# Editing a nanobody against a Paenibacillus EFTu/EF1A domain protein

The target is a translation elongation factor EFTu/EF1A C-terminal domain-containing protein from Paenibacillus.

Target sequence: MKTVGTVKIYFLTADEGGQSIIPVGNFSIPIIFEEDRELINGLWSAVIEFHKSPNTQRDTTADLYLLFHEKEEAPNHLIKPGMKFELTTNRVIAKGIIETSKNK

Starting nanobody, numbered sequentially: QVQLQESGGGLVQAGGSLRLSCTTSGFTFSINRVSWFRQAPGEEREFVGRIIKVLGTTRYADSVKGRFTISRDNAKNTFYLQMNSLKTEDTAVYYCAAYYVDERDAYWGQGTQVTVSS

In silico complex, binder last:
Amino acid sequence: MKTVGTVKIYFLTADEGGQSIIPVGNFSIPIIFEEDRELINGLWSAVIEFHKSPNTQRDTTADLYLLFHEKEEAPNHLIKPGMKFELTTNRVIAKGIIETSKNK
Amino acid sequence: QVQLQESGGGLVQAGGSLRLSCTTSGFTFSINRVSWFRQAPGEEREFVGRIIKVLGTTRYADSVKGRFTISRDNAKNTFYLQMNSLKTEDTAVYYCAAYYVDERDAYWGQGTQVTVSS
Repeated sequence: MKTVGTVKIYFLTADEGGQSIIPVGNFSIPIIFEEDRELINGLWSAVIEFHKSPNTQRDTTADLYLLFHEKEEAPNHLIKPGMKFELTTNRVIAKGIIETSKNK
Repeated sequence: QVQLQESGGGLVQAGGSLRLSCTTSGFTFSINRVSWFRQAPGEEREFVGRIIKVLGTTRYADSVKGRFTISRDNAKNTFYLQMNSLKTEDTAVYYCAAYYVDERDAYWGQGTQVTVSS
């Protein structure tokens, strides 16, 4: 069973600390959930699947789920309405919010 | 094989300083977080502080805030716990724990003893 969030994402500009080029295709990237900034549940990779592909906007919408969602310890419960999050590499490149979630 | 080794412990007078090291080896993965814990005899293991590598942020237990600082040396795969203004209450075995991306469970070192005398 897989928890999938519908999310709004804003990709930070280079001046804001993000990237000058935004992702155009689906990708995976570590996610930090606002309610678990201490990473008590660990740091997990999220899959981002854009609703409009190719993506051309910094403000966009997507489906989001954990790459290894099948692992027992994966924090699928954090994919819930109202959860804010950051997408990160060696630095934060995007911020977002989960609007809805569904199992499967 | 992933291994962590703490070092730098010893006997120090109250008010003194020590720097602990956590050296990581056998790592072919990205470490996302390093935490320090301590355990005094007969007590449960207590959180001391952590550094989140990707964010560069630190957080400390209230009992050590302002006295302890966590840092890292990327070139040496080493994390440090700088302990200043030591108190007898800081006497404990200190452990480091490292966490990887897409894993919850930490890898632990064997610990290093810190003894603070009055």

Every structure and change in binding described here comes from prediction, not measurement.

## V54I

The binder bearing V54I is predicted to stick about as well as the starting design, which remains the incumbent. In CDR2, Val54 rests against the target's Thr88 and Asn90. Isoleucine keeps Thr88 and exchanges Asn90 for Leu43 and Thr89, apparently an even trade.

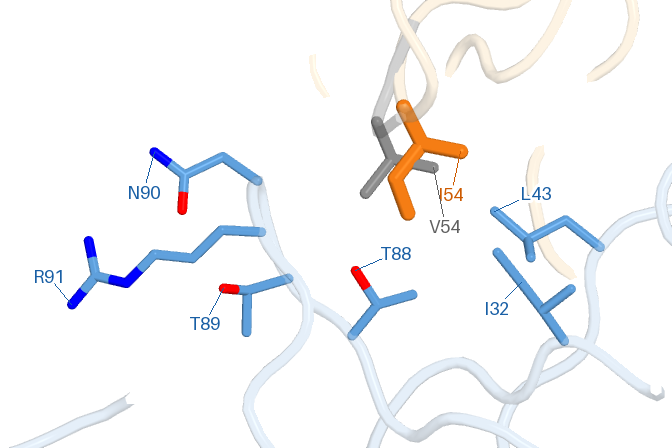
V54I near target Leu43, Thr88, Thr89 and Asn90, with the old side chain gray, the new one orange and target residues blue. The close-ups each come from a single predicted structure, whose polar contacts are dashed; the description keeps to bonds found in a majority of the models.

## R104G

For this binder, R104G hinders predicted binding. Arg104 in CDR3 lies against the target's Glu73, and the mutant has no reliable docked position. Glycine removes the side chain and may leave the loop too flexible.

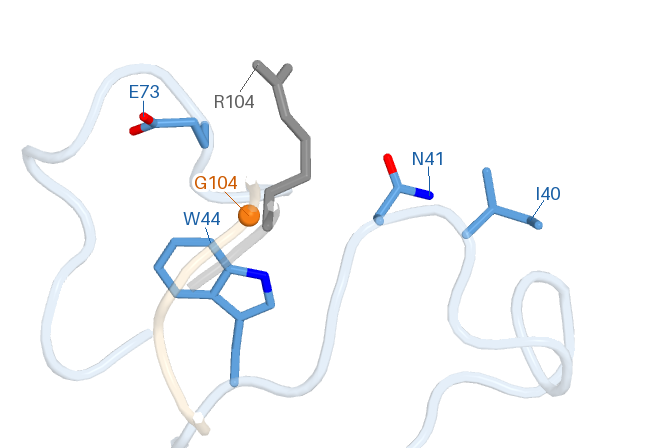
R104G beside target Trp44 and Glu73.

## D102Y

Owing to D102Y, the modelled complex weakens sharply. Asp102 in CDR3 hydrogen-bonds to the side chain and backbone of target Ser45 and touches Trp44 and Phe68, while its own backbone bonds to target Leu43 and Lys71. The mutant cannot be placed with confidence, probably because a bulky ring does not fit this close polar network.

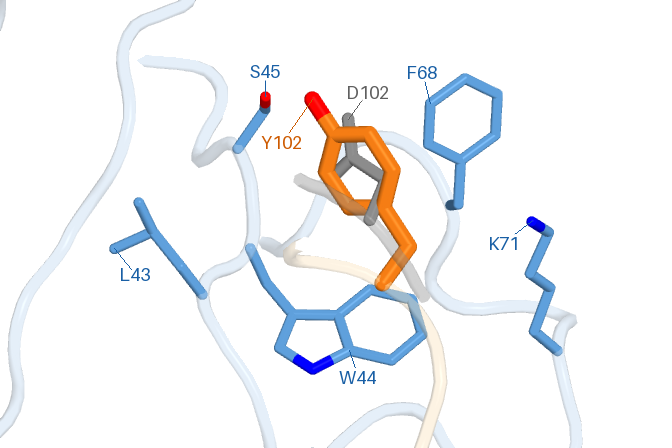
D102Y laid onto the earlier pose, among target Leu43, Trp44, Ser45, Phe68 and Lys71.

## R104P

Versus the incumbent, R104P is predicted to bind better, and it is carried forward. Proline touches the target's Glu73 as arginine did, so a positive charge seems unnecessary here. Since glycine did worse, a plausible explanation is that proline's ring restrains CDR3 in a useful shape.

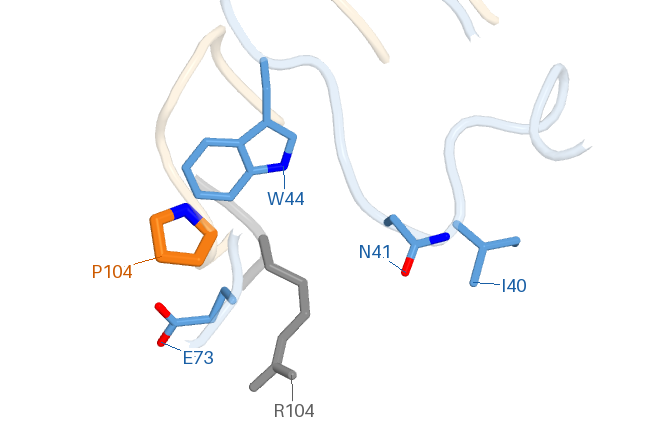
R104P beside target Trp44 and Glu73.

## R33F and R59H

Predicted affinity for the mutant with R33F and R59H goes down. Arg33 in CDR1 hydrogen-bonds to the backbone of target Glu38 and Leu39, whereas phenylalanine nestles against Ile32, Leu39, Leu43 and Thr88. In CDR2, Arg59's salt bridge to target Glu38 gives way to a histidine contact with Arg37.

The binder also shifts, and its Arg50 loses a salt bridge to Glu38, ending up near the like-charged target Arg37. The new packing seems not to repay the polar losses, though neither edit can be blamed alone.

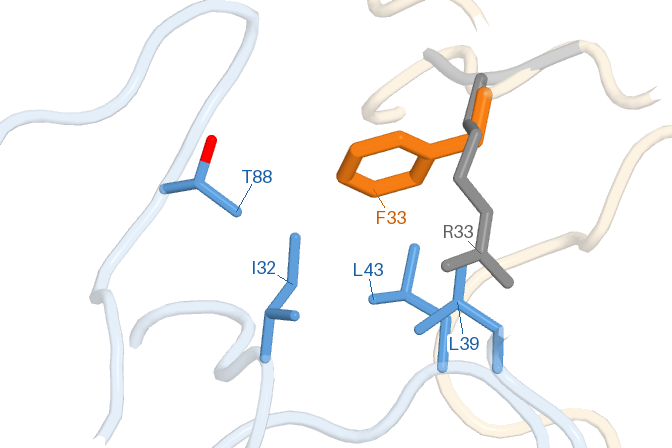
R33F, with the old binder laid onto the new pose, near target Ile32, Leu39, Leu43 and Thr88.

## R33K

With R33K, this binder is expected to grip the target about the same, so the incumbent stays. Lysine keeps the hydrogen bond to the backbone of target Leu39 and drops the one to Glu38, which therefore looks dispensable.

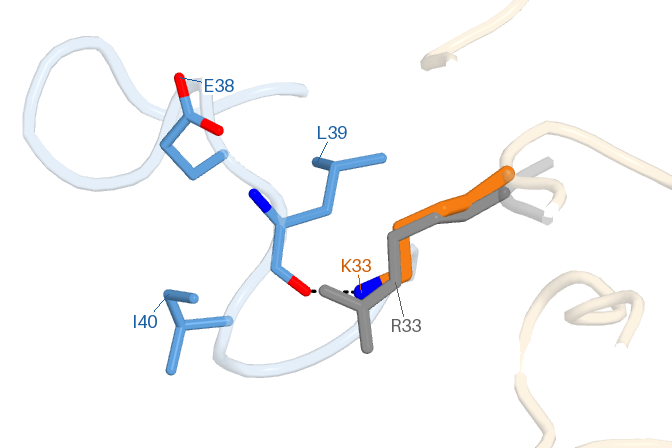
R33K beside target Glu38, Leu39 and Ile40.

## R33H and I52Y

The binder bearing R33H and I52Y is predicted to stick less well than the incumbent, and its placement is uncertain. Histidine may be too short to reach the target backbone as Arg33 does. Tyrosine may crowd the spot where CDR2's Ile52 meets target Glu38 and Leu39. Either or both could be responsible.

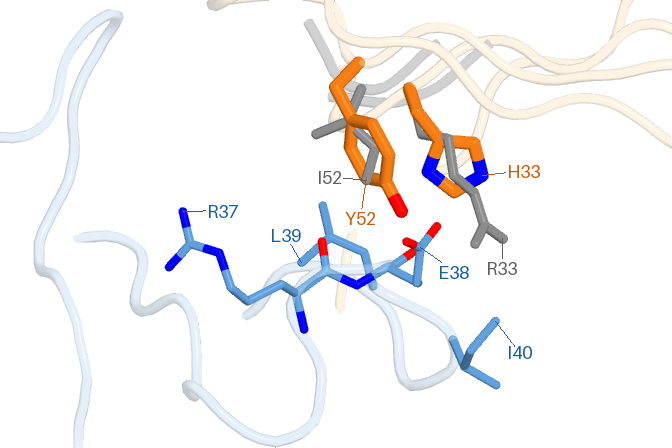
R33H and I52Y laid onto the earlier pose, near target Arg37, Glu38, Leu39 and Ile40.

## D102N

For this binder, D102N hinders computed binding. Asparagine preserves the hydrogen bonds to target Leu43, Ser45 and Lys71, losing only some packing against Ser45. With so little else changed, aspartate's negative charge may matter, perhaps by strengthening hydrogen bonds or complementing the nearby Lys71.

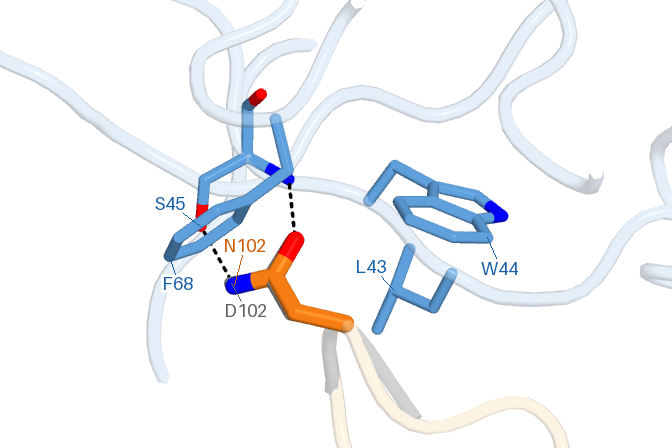
D102N among target Leu43, Trp44, Ser45 and Phe68.

## N32Y and D102L

Owing to N32Y and D102L, the predicted complex weakens greatly, and no dependable arrangement emerges. In the incumbent, CDR1's Asn32 touches target Leu43. Leucine cannot make Asp102's side-chain hydrogen bonds to target Ser45, which makes D102L a suspect, but this pair does not separate the edits.

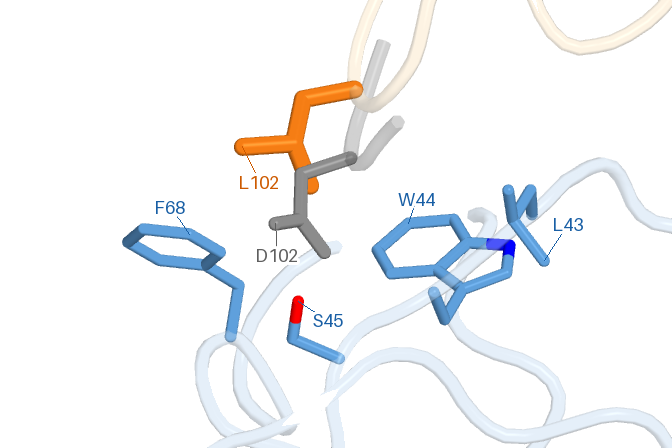
D102L among target Leu43, Trp44, Ser45 and Phe68.

## L55R

Versus the incumbent, L55R is predicted to bind far worse, with no convincing docking. Leu55 in CDR2 leans on the target's Ile32 and Arg37. Arginine would bring a positive charge up to a hydrophobic side chain and another positive charge, probably a poor match for both.

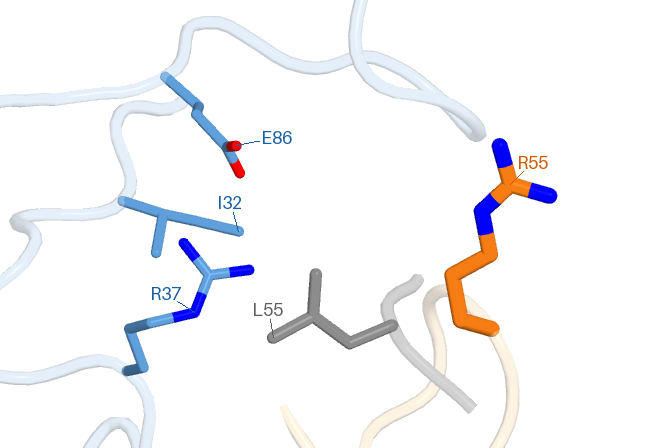
L55R laid onto the earlier pose, near target Ile32, Arg37 and Glu86.

## F29M

Predicted affinity for the F29M mutant stays about the same, and the edit is not kept. Neither phenylalanine nor methionine at this CDR1 position makes lasting contact with the target, which fits the lack of effect.

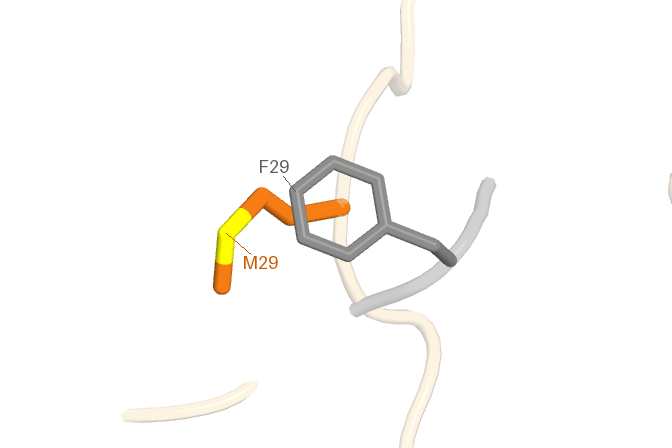
F29M, with no target residue close enough to draw.

## V101L

With V101L, this binder's modelled grip is far worse. Val101 in CDR3 sits against target Pro30 and Leu43, and the mutant finds no trustworthy fit. Leucine is also hydrophobic, so shape is the likely problem: its longer reach may disturb the bonds made by neighbouring Asp102.

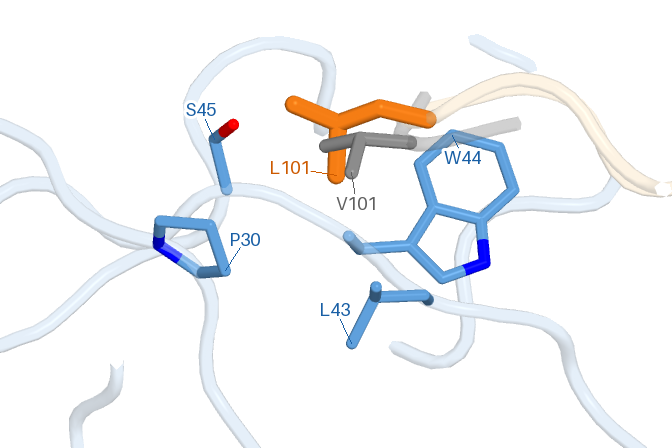
V101L near target Pro30, Leu43, Trp44 and Ser45.

## R50A

The binder bearing R50A is predicted to stick worse than the incumbent. Arg50 in CDR2 forms a salt bridge with target Glu38, while alanine makes no consistent contact. The binder's Arg59 gains packing against Glu38, but its Val54 loses touch with target Arg91. The missing charge pair is the simplest explanation.

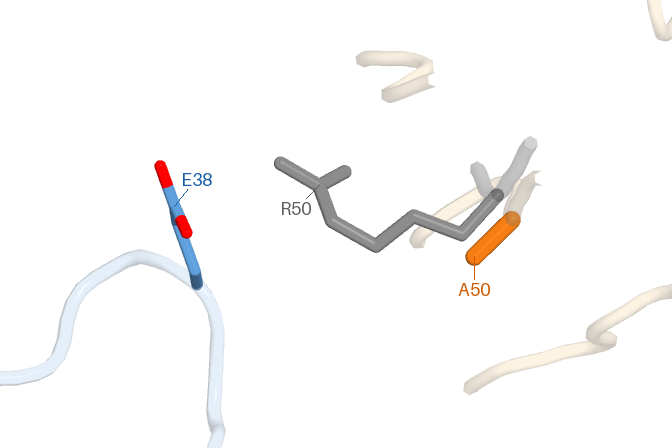
R50A beside target Glu38.

## R33K and A106P

For this binder, combining R33K and A106P helps predicted binding, and both join R104P in the incumbent. Lys33 again keeps only the bond to the backbone of target Leu39. Position 106 in CDR3 makes no persistent target contact as either residue, so contacts do not explain the gain. Because R33K alone was neutral, the proline probably contributes, alone or together with the lysine, perhaps by stiffening the loop.

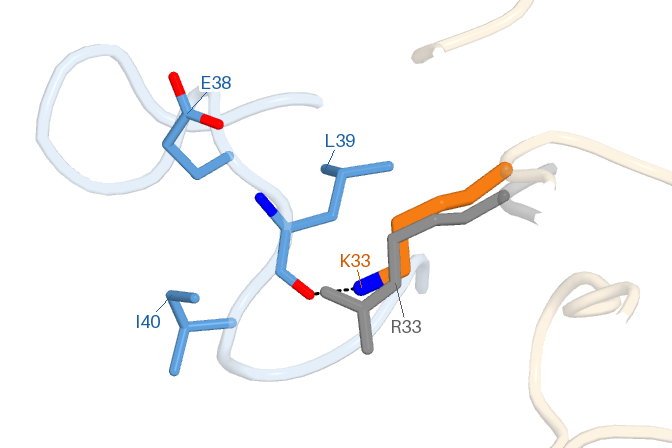
R33K near target Glu38, Leu39 and Ile40.

## R50L and I52L

Owing to R50L and I52L, the computed complex weakens severely and its geometry becomes uncertain. Leucine at 50 cannot form the salt bridge to target Glu38, and leucine at 52 changes the branching of a side chain lying against Glu38 and Leu39. The lost charge echoes R50A, but each edit's share is unknown.

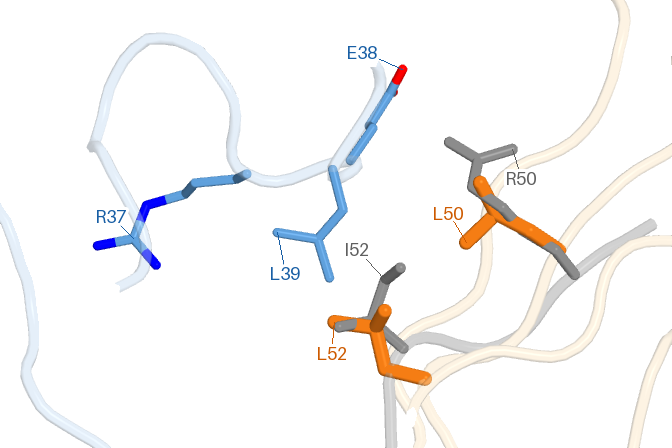
R50L and I52L near target Arg37, Glu38 and Leu39.

## I52A

Versus the incumbent, I52A is expected to bind far worse. Isoleucine fits against target Glu38 and Leu39, whereas alanine only grazes Asn90. The binder moves, its Lys33 loses the bond to Leu39, and its Val54 leaves target Thr88 and Arg91. Ile52's bulk thus seems to position the contacts around it.

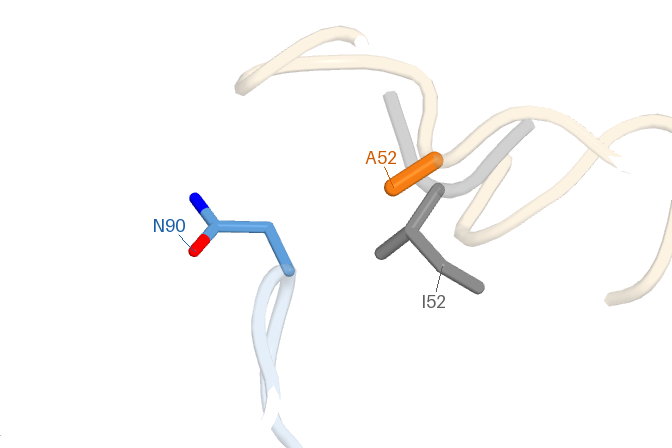
I52A, with the old binder laid onto the new pose, near target Asn90.

## N32Y

Predicted affinity for the N32Y mutant goes up, making it the incumbent. Asparagine touches only target Leu43, while tyrosine spreads across Leu39, Gly42 and Leu43. Covering this largely hydrophobic patch apparently outweighs the contacts lost elsewhere, between binder Leu55, Val101 and Asp102 and target Arg37, Pro30 and Trp44, respectively. The result also points to D102L as the trouble in the earlier pair, although the background has since changed.

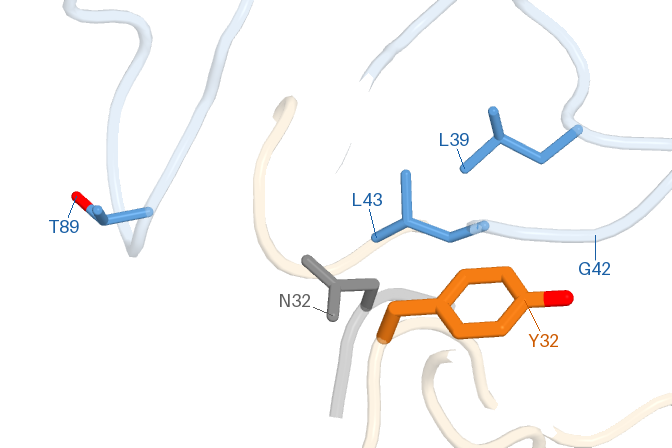
N32Y near target Leu39, Gly42, Leu43 and Thr89.

## K33G

With K33G, this binder is predicted to grip the target worse. Glycine gives up the hydrogen bond to target Leu39. The binder's Arg50 also loses its salt bridge to Glu38, Ile52 its packing there, and Val54 its contact with target Asn90, although Asp102 regains target Trp44. A long side chain at 33 may help keep CDR2 seated.

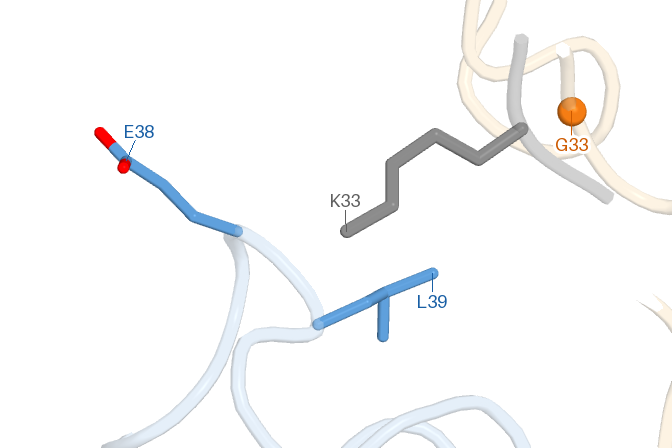
K33G beside target Glu38 and Leu39.

## The resulting design

The best design carries N32Y, R33K, R104P and A106P. It is predicted to bind far better than the start, with moderate confidence in the modelled interface.

Final sequence: QVQLQESGGGLVQAGGSLRLSCTTSGFTFSIYKVSWFRQAPGEEREFVGRIIKVLGTTRYADSVKGRFTISRDNAKNTFYLQMNSLKTEDTAVYYCAAYYVDEPDPYWGQGTQVTVSS

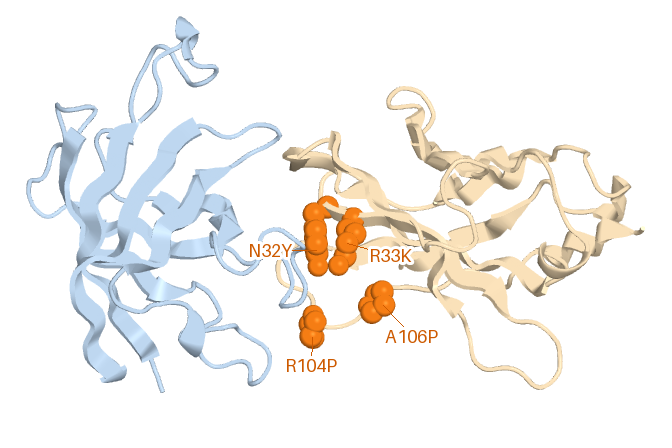
The final complex, with the target pale blue, the binder pale orange and side chains that differ from the start as orange spheres.

## What this target wants

The predictions favor polar anchors surrounded by closely fitted packing. In CDR3, they prefer Asp102 against target Ser45, where even asparagine falls short. At the target's Glu38 and Leu39, they favor Arg50 for a salt bridge and lysine or arginine at binder position 33 to reach the backbone.

Around these anchors, the favored binder has Tyr32 over target Leu39, Gly42 and Leu43, Ile52 against Glu38 and Leu39, hydrophobic Leu55 on Ile32, and compact Val101 on Leu43. Binder position 54 accepts valine or isoleucine. Proline is favored at 104 and, at least alongside Lys33, at 106, possibly because it steadies CDR3.

The predictions argue against replacing the binder's Asp102, removing the charge at 50, shrinking Ile52, lengthening Val101, putting arginine at 55, or placing glycine at 33 or 104.